# Fitting a helical minibinder to a DUF1642 protein

An acidic surface is hard to cover, because every carboxylate that loses water needs a new partner. The site on this DUF1642 domain-containing protein from Pseudomonadota mixes such groups with aromatic rings and a glycine-containing loop, and the minibinder has two helices and a tail with which to meet them.

Target sequence: MPVKFDDVCTAFEFANTNGGVSEFRAFVCRQTGKIYYQTGDLDSEDSEDELPDDIEDGTKYIPLPDKRDLDLGKPLVLAFAREFLPDDYDDVRYFFSKRGAYPKFRALLARRGAIDRWHAYENEATECALREWCALHEIDIVD

Starting binder sequence: PSMREILRELGLLAYRIVRRLKKAPGGEEADRLKRELRAVLFEISRVRRAHAAANGEDADDADN

This is the structural model for those sequences.
Amino acid sequence: MPVKFDDVCTAFEFANTNGGVSEFRAFVCRQTGKIYYQTGDLDSEDSEDELPDDIEDGTKYIPLPDKRDLDLGKPLVLAFAREFLPDDYDDVRYFFSKRGAYPKFRALLARRGAIDRWHAYENEATECALREWCALHEIDIVD
Amino acid sequence: PSMREILRELGLLAYRIVRRLKKAPGGEEADRLKRELRAVLFEISRVRRAHAAANGEDADDADN
């Protein structure tokens, strides 16, 4: 049963948000196309009632990947800067050699009027990576 | 309210939004729910980064 790709994207965002006191996880059932959400430390009966007893069967339930496993962090920023902000590329590399890189990168994007371009670039890269991830795990998707 | 309580309430809100989104047939309601979800997820990340900064931790390494 195919899964809506937009639901995969939503689950990915959920799973890649660190909830602090909560470990957010999401799983795609390859056979049914259903997505299961887990909020760990919230002790919600709705969450536990929705998880199959065999949720740990990795051949049926594929966990959504960490964004770093898809190279959607620093590598993506550097690729963007190299293509769209080549005069700033060395500065961006320097930001990401130190702590607090993302606020500096966002400030640079604002100074260059590139915020919308970056968001579009990031969104498209994320969707491309997730489509490839689905194909790798034999998850049938529909738009 | 403590940081822990704030994050717990935001997490429950995110979970409820996801449940409602699964019931929505699409269209404007689904789009609104996705925007609300993204806002809640952003706020969770913001609260965690602010807490890490107050304690001298480096939240940016976790985002890489």
């Amino acid at each position: 049963m195919p899964v809506k790709f937009d639901d995969v994207c939503t689950a990915f965002e959920f799973a890649n948000t660190n909830g602090g006191v909560s470990e957010f996880r999401a799983f795609v059932c390859r056979q049914t196309g259903k997505i299961y959400y887990q909020t760990g430390d919230l002790d919600s009966e709705d969450s536990e009632d929705e998880l199959p007893d065999d949720i740990e069967d990795g051949t049926k339930y594929i966990p959504l990947p960490d964004k770093r496993d898809l190279d959607l962090g620093k590598p993506l920023v550097l690729a963007f800067a190299r293509e769209f902000l080549p005069d700033d590329y060395d500065d961006v590399r320097y930001f990401f050699s130190k702590r607090g890189a993302y606020p500096k990168f966002r400030a640079l994007l604002a100074r260059r009027g590139a915020i919308d371009r970056w968001h579009a670039y990031e969104n498209e890269a994320t969707e491309c990576a997730l489509r490839e991830w689905c194909a790798l795990h034999e998850i049938d998707i529909v738009d | 309210p403590s940081m822990r309580e704030i994050l717990r309430e935001l997490g429950l809100l995110a979970y409820r939004i996801v449940r409602r989104l699964k019931k929505a047939p699409g269209g404007e309601e689904a789009d609104r729910l996705k925007r609300e979800l993204r806002a809640v997820l952003f706020e969770i990340s913001r609260v965690r980064r602010a807490h890490a900064a107050a304690n001298g931790e480096d939240a940016d390494d976790a985002d890489n």

Every structure and verdict on binding here is a computed prediction, with no experiment behind it. Each mutant is made from and compared with the parent, the best design so far. Replacements are always in the binder, and the residues they contact belong to the target.

## The acidic tail

E57R and D58R reverse two charges. Binder Glu57 has no lasting contact, while Asp58 rests against the target's Arg99. Predicted affinity is lower, and the mutant cannot be placed reliably. Repulsion from Arg99 is plausible, but the two replacements cannot be judged separately.

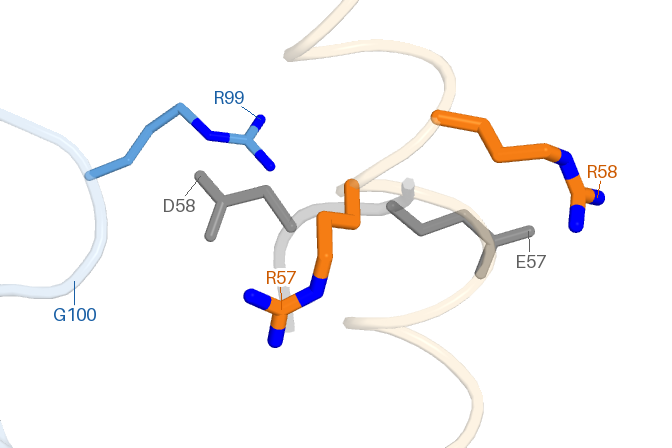
D58R and E57R are overlaid on the parent's pose near Arg99 and Gly100, with old side chains gray, new ones orange and target residues blue. Only one of the repeated predictions is pictured each time, with dashes for its possible hydrogen bonds; only those that persist from model to model count as bonds in the text.

Farther along, D60L and D63Y replace two aspartates that only graze the target's Tyr102. This mutant underperforms in silico. With no dependable model of the complex, I can only suspect that losing negative charge hurts in this locally basic region.

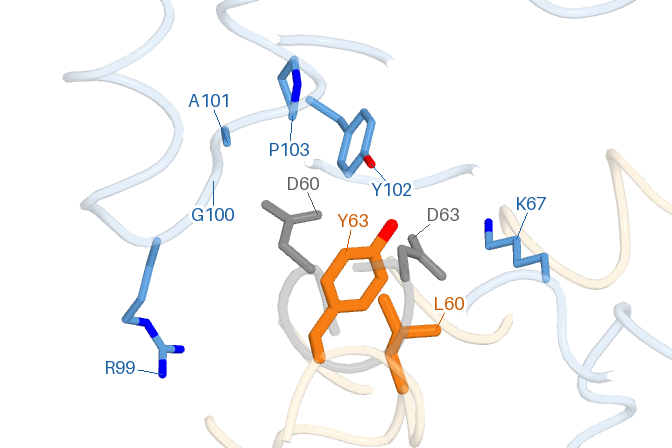
D63Y and D60L are overlaid on the parent's pose beside target Lys67, Arg99 and Tyr102.

## Helix 2 and its surroundings

S45R lengthens a helix 2 serine that just reaches the target's Thr17. Predicted affinity is much higher, and the mutant becomes the parent. Arg45 forms a salt bridge with target Glu13 and a hydrogen bond to Thr17, while binder Arg38 gives up its own bridge to Glu13. Binder Leu37 also settles against Phe14. Arginine probably supplies the reach and charge that serine lacks.

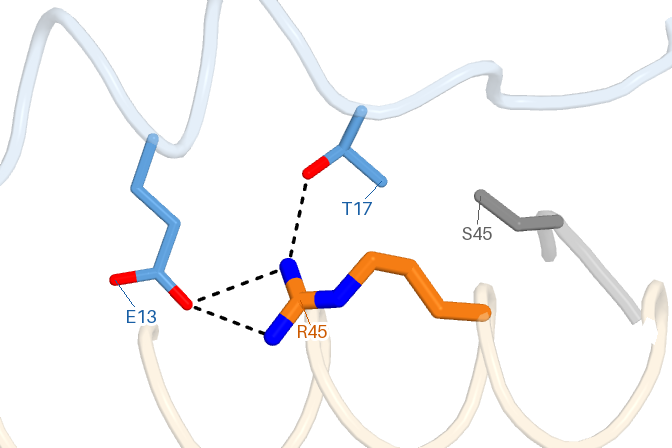
S45R is shown with target Glu13 and Thr17.

Y15N, I44F and N64Y alter three regions. Tyr15 on helix 1 lies against target Thr39, Asp43 and Ser44, Ile44 on helix 2 against Thr17 and Phe24, and the terminal Asn64 against Tyr102. The result is a far poorer predicted binder with no trustworthy placement. Losing the ring at 15 or crowding position 44 could each be responsible.

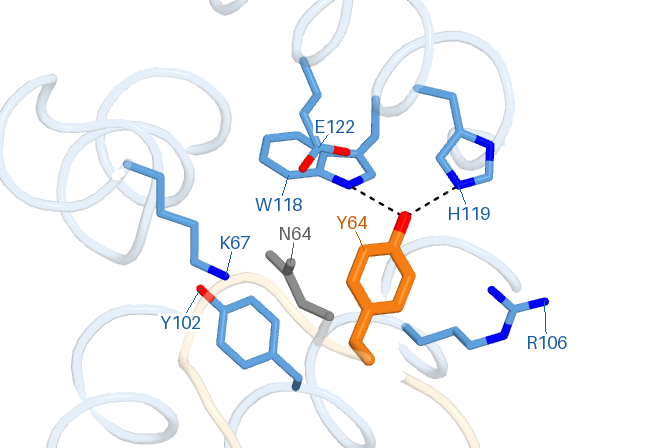
N64Y is shown among target Tyr102, Arg106, Trp118 and Glu122.

R48V removes a helix 2 arginine resting on the target's Asn18, while A62S and D63L change tail residues that brush Lys67 and Asn18, respectively. Predicted affinity is about the same, so the parent stays. Val48 grazes Asn18, and both new tail residues make only faint contacts, including with Tyr102. Arg48's packing appears dispensable in this combination.

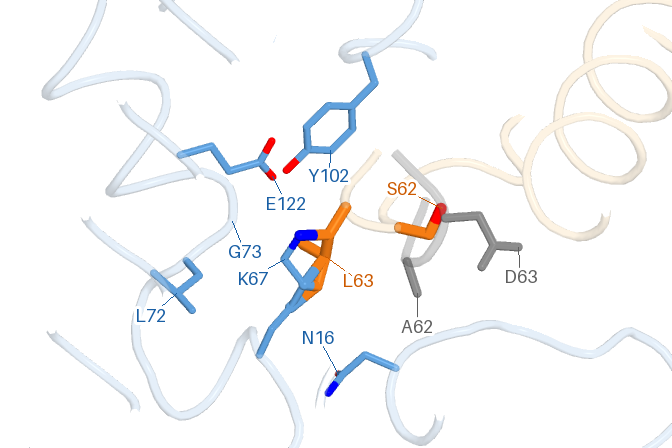
D63L and A62S appear near target Asn16, Lys67 and Tyr102, with the parent overlaid on the new pose.

R48L and D63S revisit the same arginine and aspartate beside target Asn18. This pair underperforms in silico. Leu48 hardly reaches Asn18, and Ser63 has no consistent partner. Since valine also gives up the packing at 48, the contacts do not clearly explain the drop.

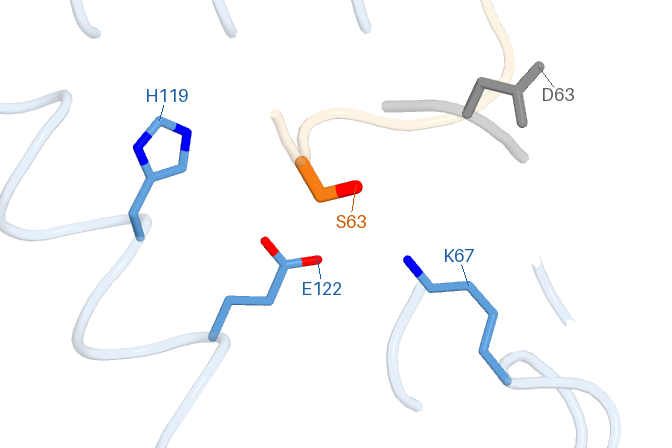
D63S appears with target Lys67, His119 and Glu122, with the parent overlaid on the new pose.

## Helix 1 and the aromatic patch

Next come Y15F, V18L and R38K. Tyr15 lies by the target's Thr39, Val18 covers Phe14 and Tyr37, and Arg38 on helix 2 bridges to Asp6 and hydrogen-bonds to Thr10. The mutant roughly matches the parent in silico and is not kept. The binder shifts, bringing Phe15 onto Phe14 and Tyr37 alongside Leu18. Lys38 retains the Asp6 bridge, but binder Lys34 loses its bridges to Asp6 and Asp7, so gains and losses may cancel.

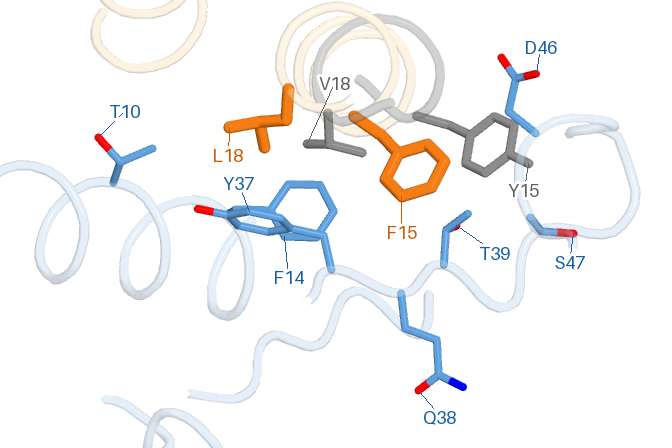
Y15F and V18L are shown with target Phe14, Tyr37, Gln38 and Thr39.

G11D, R19Q and K22A run along helix 1. Gly11 skims target Phe24 and Leu42, Arg19 forms a salt bridge with Glu50, and Lys22 hydrogen-bonds to that glutamate's backbone. The mutant outperforms the parent in silico, and all three replacements carry forward. Asp11 hydrogen-bonds to the target backbone from Gly20 to Ser22 and to the Ser22 side chain, while Gln19 and Ala22 make only light contacts around Tyr37. The new bonds look persuasive, but this mutant cannot tell us which replacement helps.

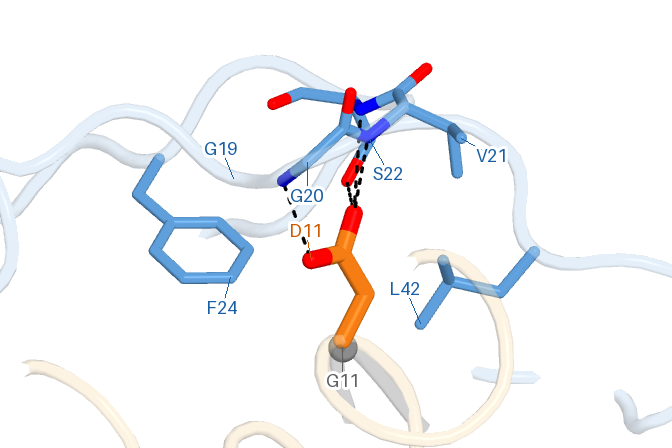
G11D is shown beside target Gly20, Val21, Ser22 and Phe24.

A22I enlarges a residue at the edge of target Ile35 and Tyr37, and R38G removes a side chain that now only brushes Thr10 and Glu13. Predicted affinity hardly moves, leaving the parent in place. Ile22 leans on Tyr37 and Glu50, while Gly38 grazes Glu13. Extra packing might offset glycine's cost to the helix, or neither may matter much.

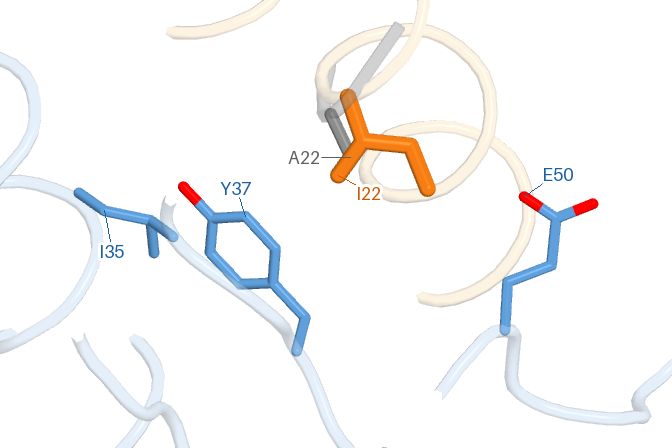
A22I is shown with target Ile35, Tyr37 and Glu50.

## The central packing and its rim

R4K shortens a helix 1 arginine lying on the target's Val21, and I44Y replaces the isoleucine against Thr17 and Phe24. Predicted affinity is much lower. Tyr44 keeps both neighbours, but Lys4 disengages, and binder Leu7, Arg8 and Asp11 lose packing along the target's Gly19 to Val21 loop. The larger ring may wedge helix 1 away, although R4K could contribute.

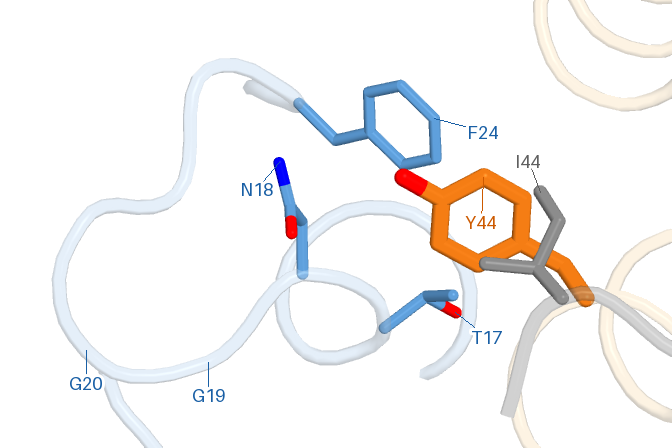
I44Y is shown among target Thr17, Gly19, Gly20 and Phe24.

I44L changes the branching of that same isoleucine, and N64S replaces a residue in faint contact with target Arg106. The mutant is a comparable predicted binder, and the parent is retained. Leu44 still covers Thr17 and Phe24, Ser64 hydrogen-bonds to Glu122, and binder Asp61 bridges to Arg68. A similarly sized aliphatic side chain seems acceptable at 44, while the added tail contacts bring no evident benefit.

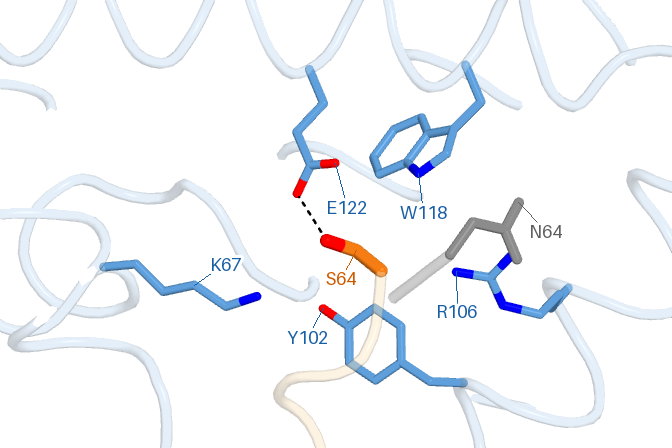
N64S appears near target Arg106, Trp118 and Glu122, with the parent overlaid on the new pose.

L41S, R48L and D60L come together. Leu41 on helix 2 nestles among target Glu13, Phe14, Thr17 and Phe24. Arg48 now hydrogen-bonds to the backbone of Thr17 and Asn18, and Asp60 grazes Tyr102. The mutant underperforms badly in silico. Ser41 and Leu48 keep only glancing contacts, Leu60 has no steady partner, and binder Arg45 loses its bridge to Glu13. I suspect the gap left at 41, though it is not tested alone.

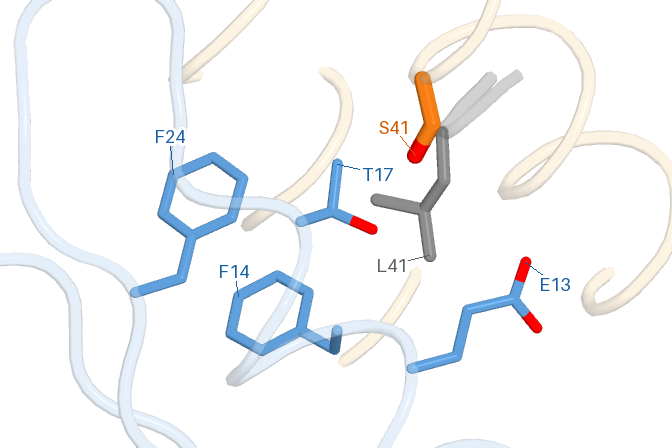
L41S is shown with target Glu13, Phe14, Thr17 and Phe24.

R8F, V18E and R48S involve both helices. Arg8 lies on target Val21 and bridges to Asp43, Val18 covers Phe14 and Tyr37, and Arg48 holds the backbone at Thr17 and Asn18. This is a much poorer predicted binder, for which no reliable arrangement emerges. Pressing a carboxylate against aromatic rings is probably costly, as is removing two positive charges opposite an acidic target.

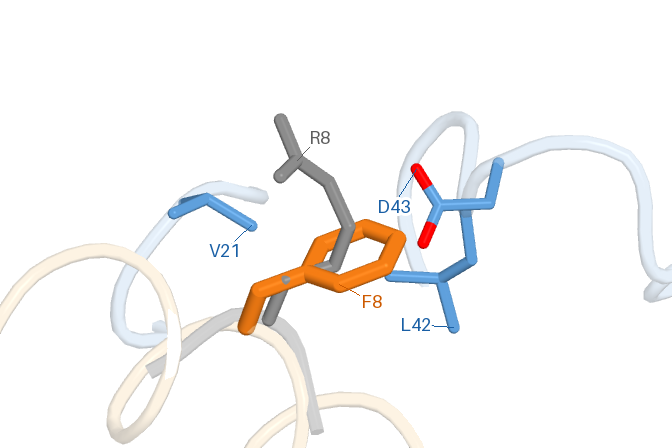
R8F is overlaid on the parent's pose near target Val21, Leu42 and Asp43.

R45Y replaces the arginine bonded to target Glu13 and Thr17, and D63Q changes a tail residue that skims Arg106. Predicted affinity is lower. Tyr45 hydrogen-bonds to Arg106 instead, and binder Lys34 and Ile44 lose their packing against Thr10 and Thr17. Given the effect of S45R alone, losing Arg45's interactions is the likelier cause.

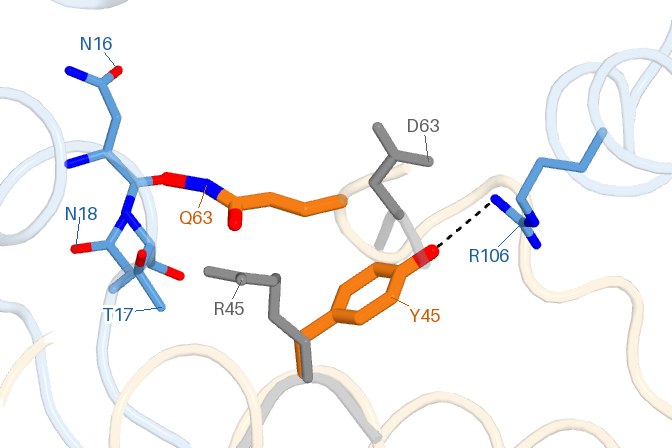
D63Q and R45Y appear near target Thr17, Asn18 and Arg106, with the parent overlaid on the new pose.

## The contact face of helix 1

V18A, on its own, trims the valine over target Phe14 and Tyr37. Predicted affinity is essentially unchanged, so the parent stays. Ala18 still meets both rings, while binder Tyr15 gains contact with Gln38 and binder Gln19 with Glu50. A methyl group is apparently enough here.

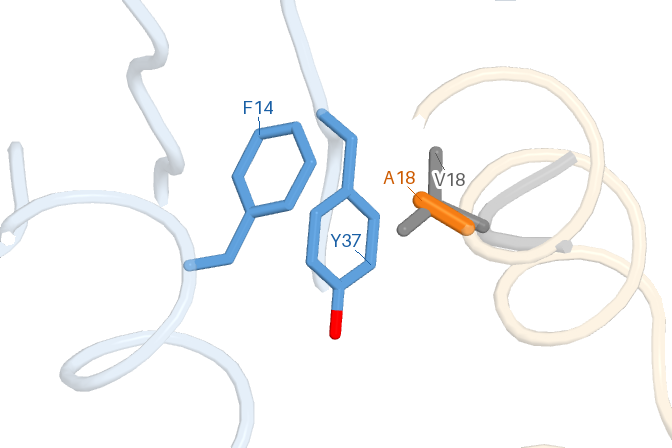
V18A is shown against target Phe14 and Tyr37.

D11G with V18A repeats that trimming and removes the aspartate bonded to the target's Gly20 to Ser22 loop. The mutant is a better predicted binder and becomes the parent. Gly11 merely brushes Ser22 and Phe24, while Ala18 keeps both aromatic contacts. Only position 11 differs from the previous mutant, so glycine is preferred, at least alongside Ala18. Perhaps dehydrating the aspartate costs more than its hydrogen bonds repay, in which case the earlier gain may come from R19Q, K22A or both.

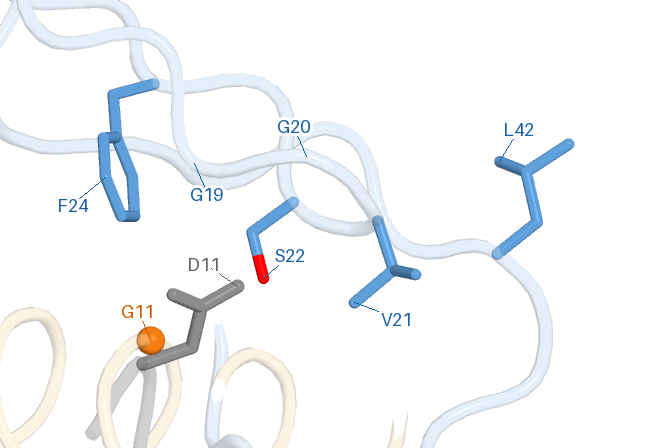
D11G is shown beside target Gly20, Val21, Ser22 and Phe24.

Y15F, A18I and A22K change successive turns. Tyr15 lies against target Gln38, Thr39 and Ser47, Ala18 against Phe14 and Tyr37, and Ala22 against Tyr37. Predicted affinity is far lower. Phe15 contacts Thr39, Asp46 and Ser47, and Ile18 keeps both rings, but Lys22 only grazes Tyr37. Binder Lys23 loses its bridge to Glu50, and binder Arg4 and Lys34 lose packing. Added bulk may displace the helix, but an earlier mutant tolerates Phe15, Leu18 and Lys22 together, so isoleucine's shape or the changed background may matter.

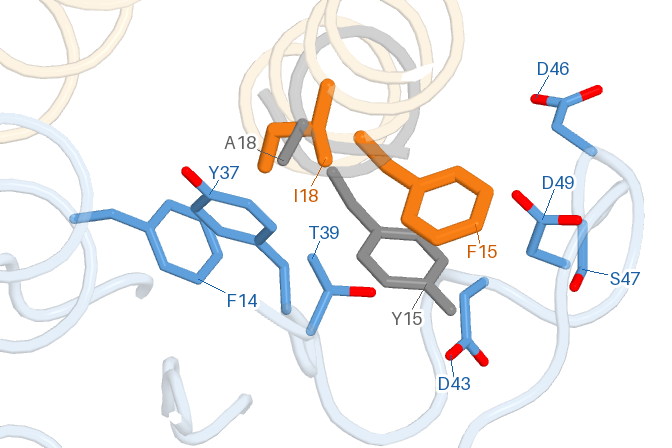
Y15F and A18I are shown with target Phe14, Tyr37, Thr39 and Ser47.

## The whole interface

The best design is the mutant made with D11G and V18A. It differs from the start by V18A, R19Q, K22A and S45R, has a confidently modelled interface, and is a far better predicted binder.

Final binder sequence: PSMREILRELGLLAYRIAQRLAKAPGGEEADRLKRELRAVLFEIRRVRRAHAAANGEDADDADN

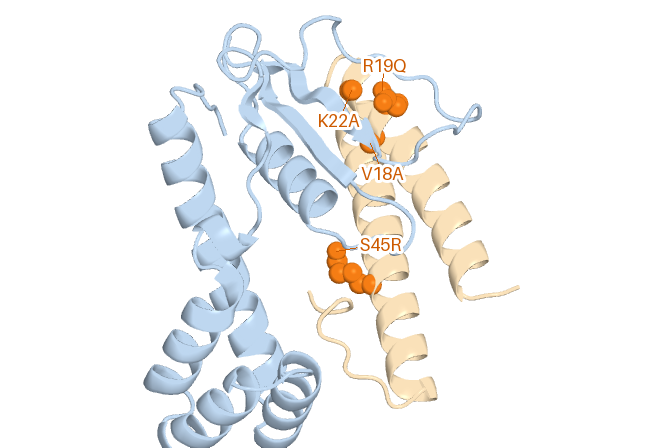
The final complex has the target in pale blue and the binder in pale orange, with side chains that differ from the start as orange spheres.

The predictions favor an aliphatic centre on helix 2: leucines at binder positions 37 and 41 and isoleucine or leucine at 44, covering the target's Phe14, Thr17 and Phe24. Around it they favor long basic side chains. Arg45, opposite target Glu13, has the clearest support, while Lys34 pairs with Asp6 and Asp7, and Lys23 with Glu50.

On helix 1 they favor a low profile around Tyr15, with glycine at 11 and a small nonpolar residue at 18. The best design also has glutamine at 19 and alanine at 22, and keeps its tail acidic near target Arg99 and Arg106.

The combinations they disfavor include aromatics at binder positions 44 or 45, small polar residues at 15 or 41, a carboxylate at 18, isoleucine at 18 with lysine at 22, and arginines early in the tail. Each warning comes from a mutant with several replacements, so none is established for one residue alone.